Side-chain swaps in a minibinder against a Streptomyces bacteriocin

The target was a lactococcin 972 family bacteriocin from Streptomyces.

Target sequence: MKRTAALVTATAVLTLGTGLTTPAFASTAAITTVRYGSTEAQLDNNPGNGAASWIWVWNPVKPAAVDYEDYNGNVHRLYVDAGHAATTQPPVDIWRIRACQYETNGIGYYFCGNWS

Starting binder sequence: DEEFERTKREFDALAIALYDLFLEAAENGDLEALEKVVRSKGSEISSVELDEEDGYYYLTVENKKGQSLILRRRPRNQ

Predicted structure:
């Protein structure tokens, strides 16, 4: 089966709790946020933990995903189940993201909105 | 957003048209019928990619505006 180098799927990490805090007081300066439907996704290319980048995606009601593209043109994807959030720390800088939501009008598929 | 809603309806229709063709392409390597349907959308489609991950097949179809659909199906033998 052909697998393009442009798509990498990350395992979803289910983390939800009342104690989940983004570094909210630092998040407004460097964070790109995109939304489509009920999906919210974020990109931080300067996370405080030394990683090259940080990606987050959440949807309270539907399965979702975030696509993120590095500066070499490779597109990566992180999936998340409905009601959950997921995160990943790519080892490269990311220059844009898009939010995707699972749609059930007709057959099921993910639809992704515009790039950031 | 009338243009966005039109695009969404077109992708809904495309997803339906590709659903079975996608599985044939993934299982048998027969891309001809799938590519023909995708090409009927003309220059708006910028890429079509088939992938296999975590026991599923994925088809990603993207237009030049960066909007995309992603179909997911299980292999027939799982």
């Amino acid at each position: 089966m052909k697998r393009t180098a442009a798509l990498v799927t990350a395992t979803a990490v289910l983390t939800l709790g009342t104690g989940l805090t983004t570094p909210a007081f630092a998040s407004t300066a460097a964070i790109t946020t995109v939304r489509y439907g009920s999906t919210e996704a974020q990109l931080d290319n300067n996370p405080g933990n030394g990683a090259a980048s940080w990606i987050w995606v959440w949807n309270p009601v539907k399965p979702a995903a975030v696509d993120y593209e590095d500066y070499n043109g490779n597109v990566h994807r992180l999936y998340v189940d409905a009601g959950h959030a997921a995160t990943t720390q790519p080892p490269v800088d990311i220059w844009r993201i898009r939010a995707c939501q699972y749609e059930t009008n007709g057959i099921g598929y993910y639809f992704c909105g515009n790039w950031s | 957003d009338e243009e966005f809603e039109r695009t969404k309806r077109e992708f809904d229709a495309l997803a339906i048209a590709l659903y079975d063709l996608f599985l044939e392409a993934a299982e048998n390597g027969d891309l001809e019928a799938l590519e023909k349907v995708v090409r009927s959308k003309g220059s708006e489609i910028s890429s079509v990619e088939l992938d296999e991950e975590d026991g599923y097949y994925y088809l990603t179809v993207e237009n030049k505006k960066g909007q995309s659909l992603i179909l997911r199906r299980r292999p027939r033998n799982q």

Every structure and binding outcome described here was computed rather than measured.

The first design combined the binder swaps F4->Q + Y19->M + A26->M + L71->F, and predicted affinity was essentially unchanged. In the first helix, Q4 kept contact with target Y36 but lost F111, while M19 still lay against target I107. Binder M26 made no steady contact, and F71 in the third strand settled against target I107 and Y109. Gains may have offset losses, and the starting binder remained the parent sequence.

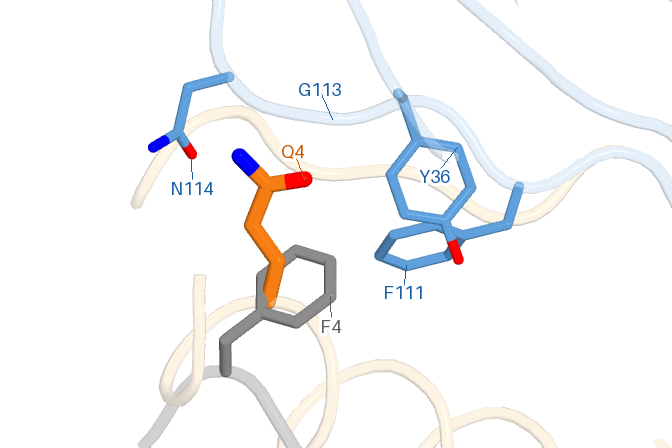
Binder F4->Q near target Y36 and F111, with the old side chain gray, the new one orange and target residues blue. In every panel, a dashed line is a polar contact in that particular model; some don't hold up in repeat predictions, and the text doesn't count them.

With F11->Y, predicted affinity held level. Either ring at this first-helix position rested on target F111, suggesting that the added hydroxyl was tolerated but contributed little. The swap was not kept.

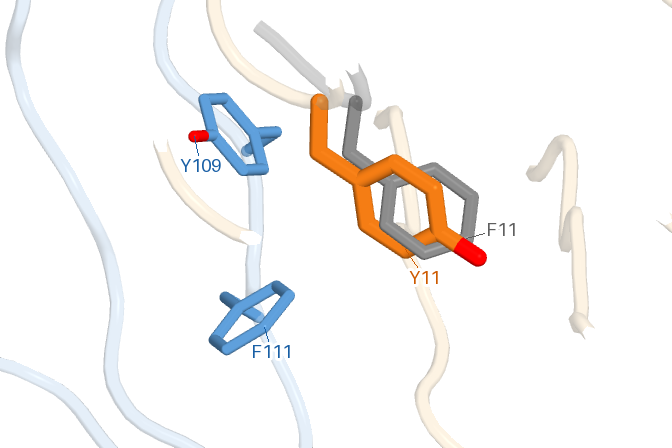
Binder F11->Y beside target Y109 and F111.

D51->N made no appreciable difference to predicted affinity and was set aside. Neither the acid nor the amide at this first-strand position steadily touched the target.

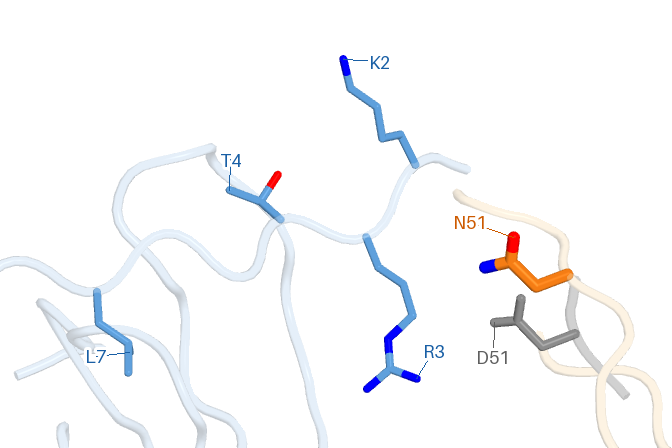
Binder D51->N with target K2, R3, T4 and L7.

The design F4->L + D51->N + E62->L + L69->K sharply decreased predicted affinity. In the parent sequence, F4 met target Y36 and F111, second-strand E62 formed a salt bridge with target R98, and third-strand L69 lay on target Y109. The new complex could not be modelled reliably. Burying a lysine charge may have been costly, but no swap could be singled out.

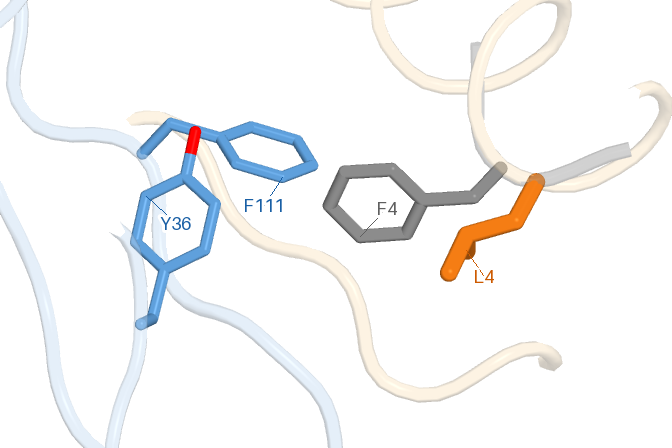
Binder F4->L, overlaid on the parent pose, with target Y36 and F111.

A15->D caused a large decrease in predicted affinity. This first-helix alanine had nestled against target I107 and Y109, and no dependable pose emerged with aspartate. A larger, charged group probably could not shed its water favorably against those mostly nonpolar surfaces.

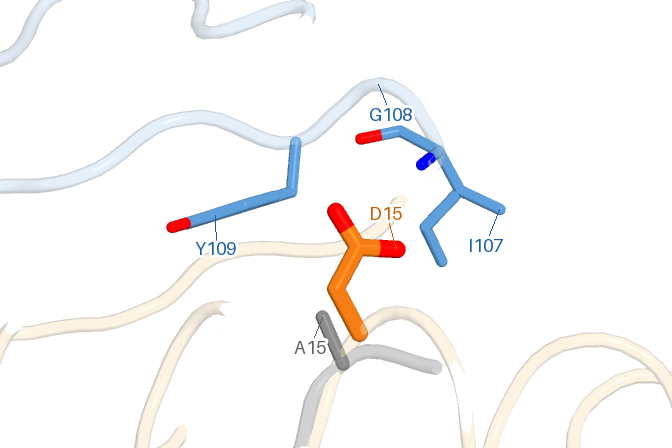
Binder A15->D, overlaid on the parent pose, with target I107, G108 and Y109.

For K8->E + E53->D + Q67->L + I70->F, predicted affinity decreased, and the binder's placement became uncertain. Helical K8 had touched target E103, Y109 and F111, so reversing its charge may have brought repulsion from the target glutamate. In the third strand, leucine could not reproduce the hydrogen bond from Q67 to target N114, and phenylalanine may have fitted poorly where I70 met target R77, Y110 and C112. Binder loop residue E53 had no steady partner.

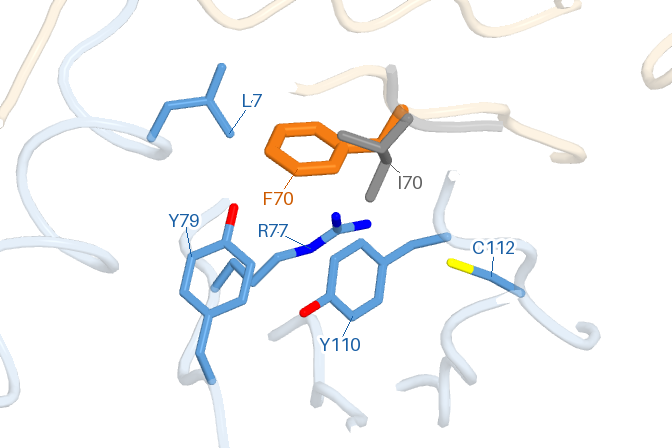
Binder I70->F among target R77, Y79, Y110 and C112.

The single swap S68->N decreased predicted affinity and left no trustworthy pose. Third-strand S68 had shared a backbone hydrogen bond with target C112. Asparagine has the same backbone groups, so its greater bulk or weaker preference for strands may have disturbed the pairing.

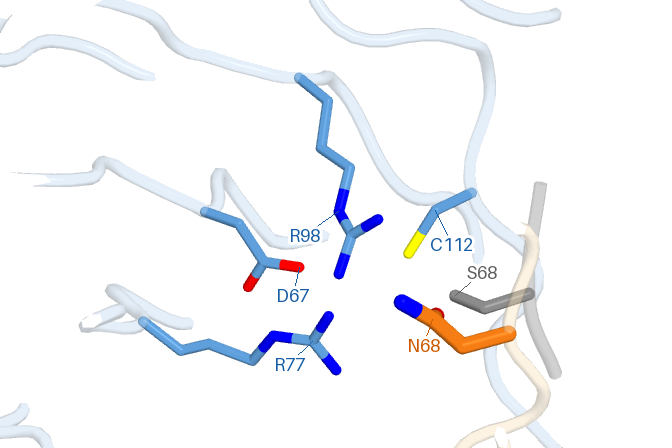
Binder S68->N with target D67, R77, R98 and C112.

With D12->W + E52->Y + T60->W + L69->F, predicted affinity decreased steeply. Binder D12 and L69 had both contacted target Y109, while T60 only grazed target R77 and loop residue E52 had no lasting contact. The added aromatic bulk may have crowded the interface, although no reliable structure was available to show where.

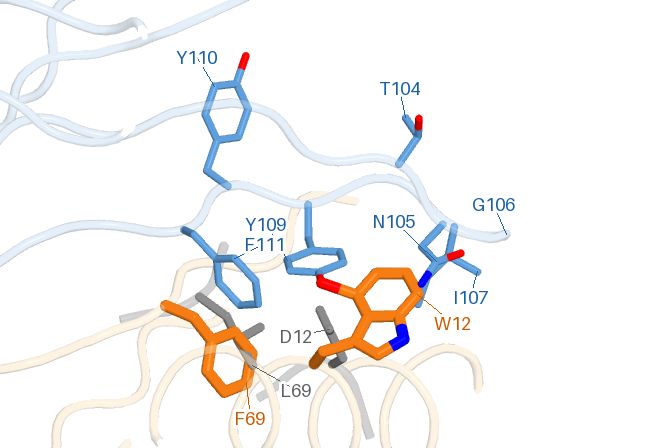
Binder D12->W + L69->F with target N105, I107, Y109 and F111.

Q67->E greatly increased predicted affinity. The third-strand glutamine had rested on target F111 and hydrogen-bonded to N114, whereas glutamate lay against target Y36 and hydrogen-bonded to it. The binder shifted, bringing F4 against target G37 and adding hydrogen bonds from K65 to target N114 and from S68 to target R98. Some contacts disappeared, including the salt bridge between binder E62 and target R98. A carboxylate is a good acceptor for a tyrosine hydroxyl, but the benefit may have come from the repositioning as a whole. This design became the parent sequence.

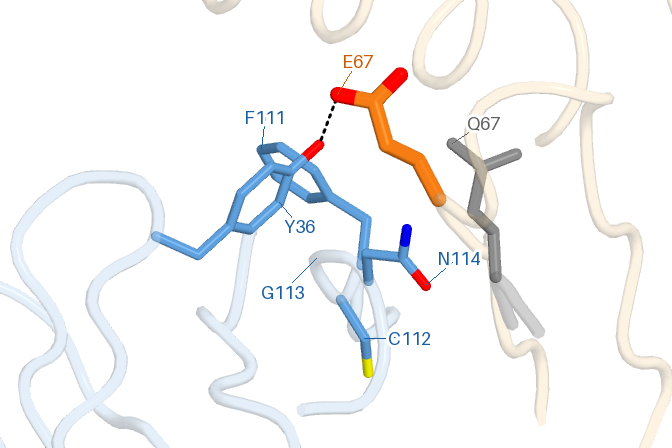
Binder Q67->E with target Y36, F111 and N114.

After T7->W, predicted affinity decreased greatly. This first-helix threonine had only brushed target Y36, and the variant could not be placed with confidence. There was probably too little room for an indole ring.

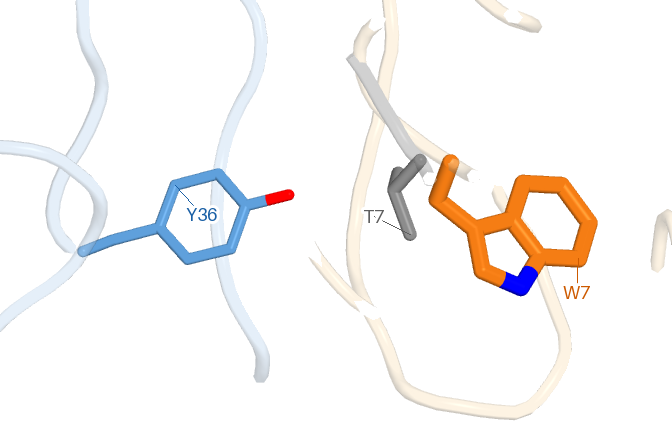
Binder T7->W, overlaid on the parent pose, beside target Y36.

D12->G increased predicted affinity. The first-helix aspartate had touched and hydrogen-bonded to target Y109, whereas glycine made a backbone hydrogen bond to target N105. Binder I16 also reached that asparagine, and binder K8 gained a backbone hydrogen bond to target Y109. Although glycine usually destabilizes helices, removing the side chain may have let this one sit closer to the target loop. G12 joined E67 in the parent sequence.

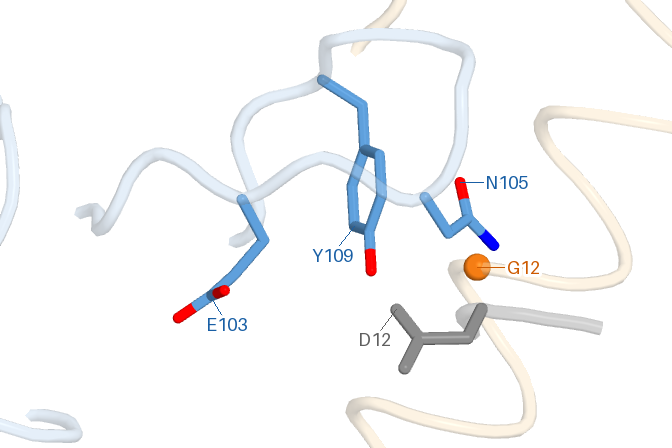
Binder D12->G with target E103, N105 and Y109.

The combination F4->M + D51->W + D54->Y + T60->W brought a large decrease in predicted affinity and no credible pose. Binder F4 had covered target Y36, G37 and F111, while the other three positions had little or no contact. Either losing that ring or adding bulk elsewhere could have been responsible.

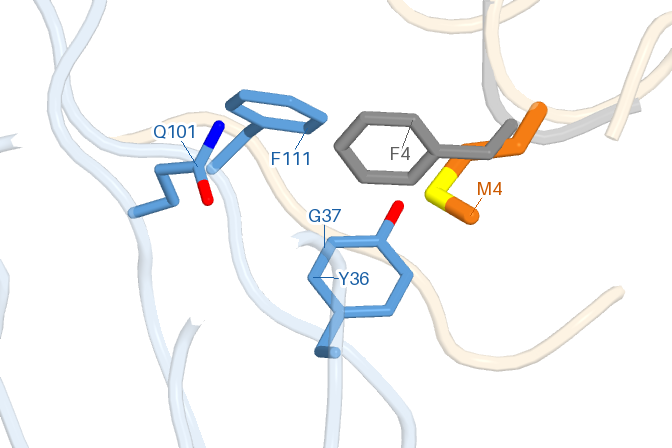
Binder F4->M, overlaid on the parent pose, with target Y36, G37 and F111.

For G12->E + A13->E + I16->Y + E67->Q, predicted affinity decreased sharply. Binder E12 hydrogen-bonded to target N105 and Y109 but brought its negative charge close to target E103. Binder Y16 spread over the target loop from N105 to I107, binder E13 had no steady partner, and Q67 left target Y36 for F111 as the pose shifted. Charge repulsion and the undoing of both earlier gains plausibly outweighed the new contacts.

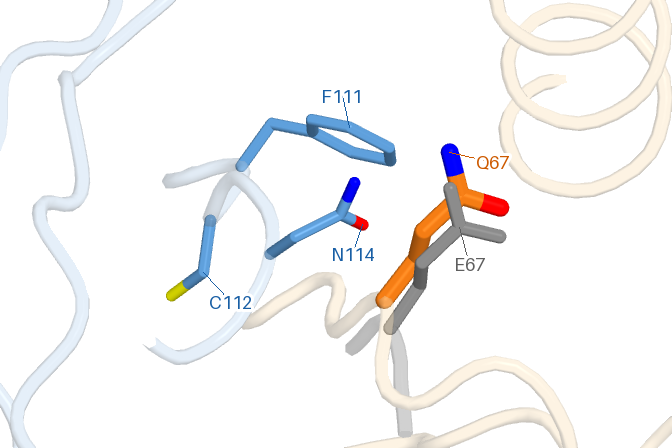
Binder E67->Q, with the old binder overlaid on the new pose, near target F111, C112 and N114.

S46->E left predicted affinity about where it was, and the parent sequence stood. Neither residue at this first-strand position made a lasting contact with the target.

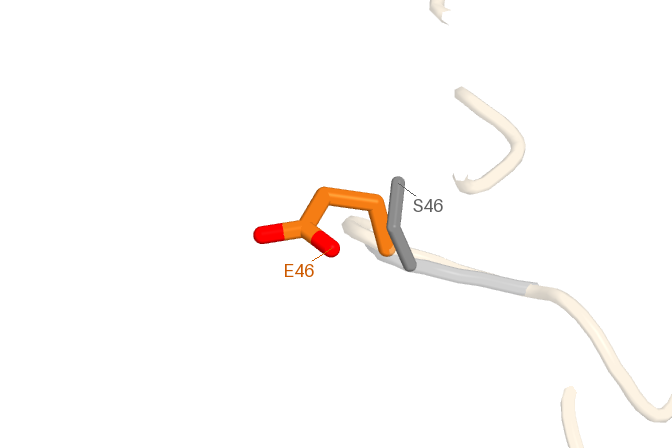
Binder S46->E, with no target residue close enough to draw.

The swaps G12->E + I16->V + V37->F + V48->I decreased predicted affinity. Binder E12 touched target N105 and hydrogen-bonded to Y109, while the shorter V16 lost target N105 and scarcely reached I107. Binder F4 lost target F111, and K8 lost its backbone hydrogen bond to target Y109. A side chain at position 12 may again have held the helix away, although binder F37 and I48, neither in steady contact with the target, could have affected the fold.

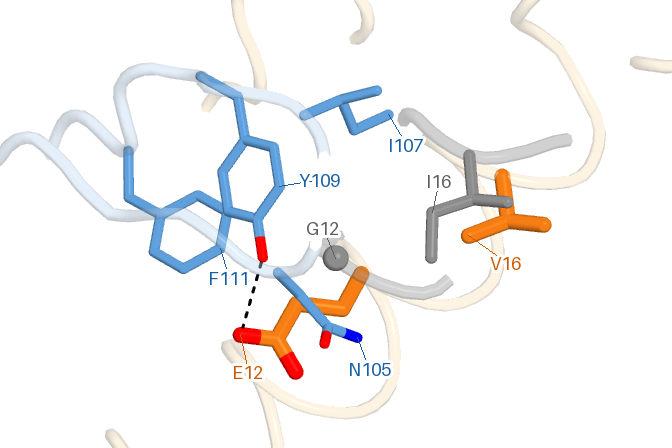
Binder G12->E + I16->V with target N105, I107, Y109 and F111.

F4->Y + I16->F + Y19->L + E67->L produced a steep decrease in predicted affinity, with no convincing pose. Binder F4 and E67 had shared target Y36, while I16 and Y19 had met target N105 and I107, respectively. Leucine could not supply the glutamate's hydrogen bond, which was one possible cause among several.

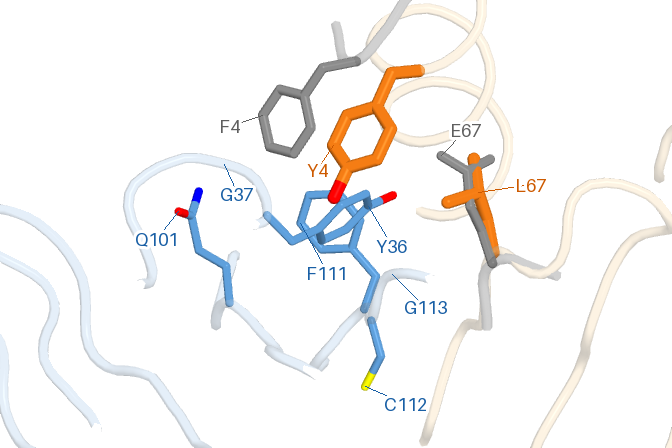
Binder F4->Y + E67->L, overlaid on the parent pose, with target Y36, G37 and F111.

With V61->I, predicted affinity was practically the same, and the swap was dropped. Neither side chain at this second-strand position steadily engaged the target.

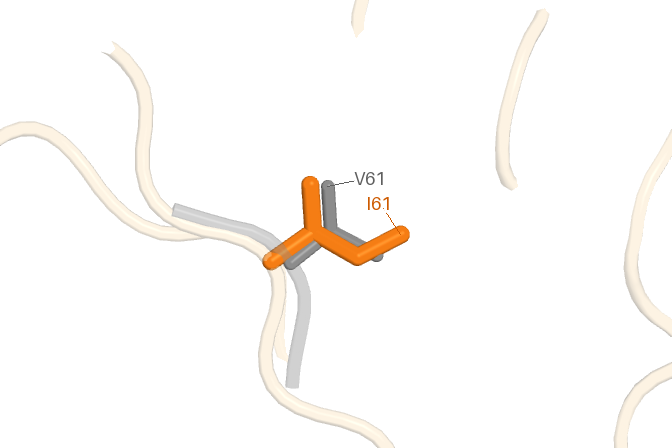
Binder V61->I, with no target residue near enough to show.

The design F11->M + S46->E + D54->N + K65->E increased predicted affinity and was retained. Flexible M11 reached target Y109 as well as F111, and E46 now formed a salt bridge with target R98. In the binder's loops, E65 preserved the backbone hydrogen bond to target N114, and N54 made no steady contact. Binder T60 gained a hydrogen bond to target R77 and I16 reached target I107, although E67 lost target Y36. Because S46->E alone had been neutral, any benefit from its salt bridge probably depended on the accompanying swaps, and none could take sole credit.

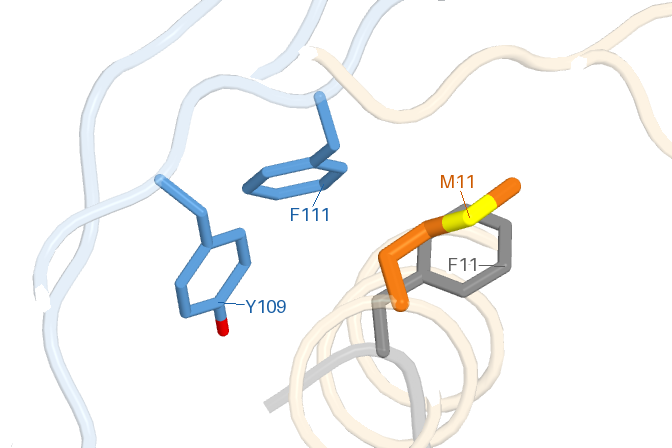
Binder F11->M beside target Y109 and F111.

That design was the best overall, carrying F11->M + D12->G + S46->E + D54->N + K65->E + Q67->E, with predicted affinity far above that of the starting binder.

Final binder sequence: DEEFERTKREMGALAIALYDLFLEAAENGDLEALEKVVRSKGSEIESVELDEENGYYYLTVENKEGESLILRRRPRNQ

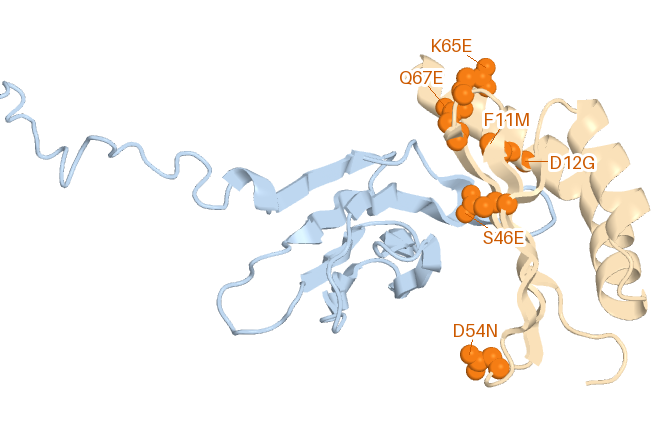
The whole final complex, with the target pale blue, the binder pale orange and side chains that differ from the start as orange spheres.

The predictions favored a binder that met this target with a largely nonpolar helix face and a paired strand. On the helix, F4, T7, M11, A15, I16 and Y19 together covered target Y36, I107, Y109 and F111, while K8 offered a positive charge to target E103. Small residues suited the stretch facing the target loop, namely glycine at 12 and alanine at 15. On the strand, binder S68 and I70 paired through the backbone with target C112 and Y110, and nonpolar L69 lay on target Y109. Glutamate was preferred to glutamine at binder position 67, although its contact with target Y36 did not persist, and binder E46 and T60 supplied polar partners for target R98 and R77.

The clearest things to avoid in the binder, according to single-swap predictions, were tryptophan at 7, aspartate at 15 and asparagine at 68. Glutamate at 12, tryptophan at 60 and replacements for L69 also looked unfavorable, but were seen only alongside other swaps.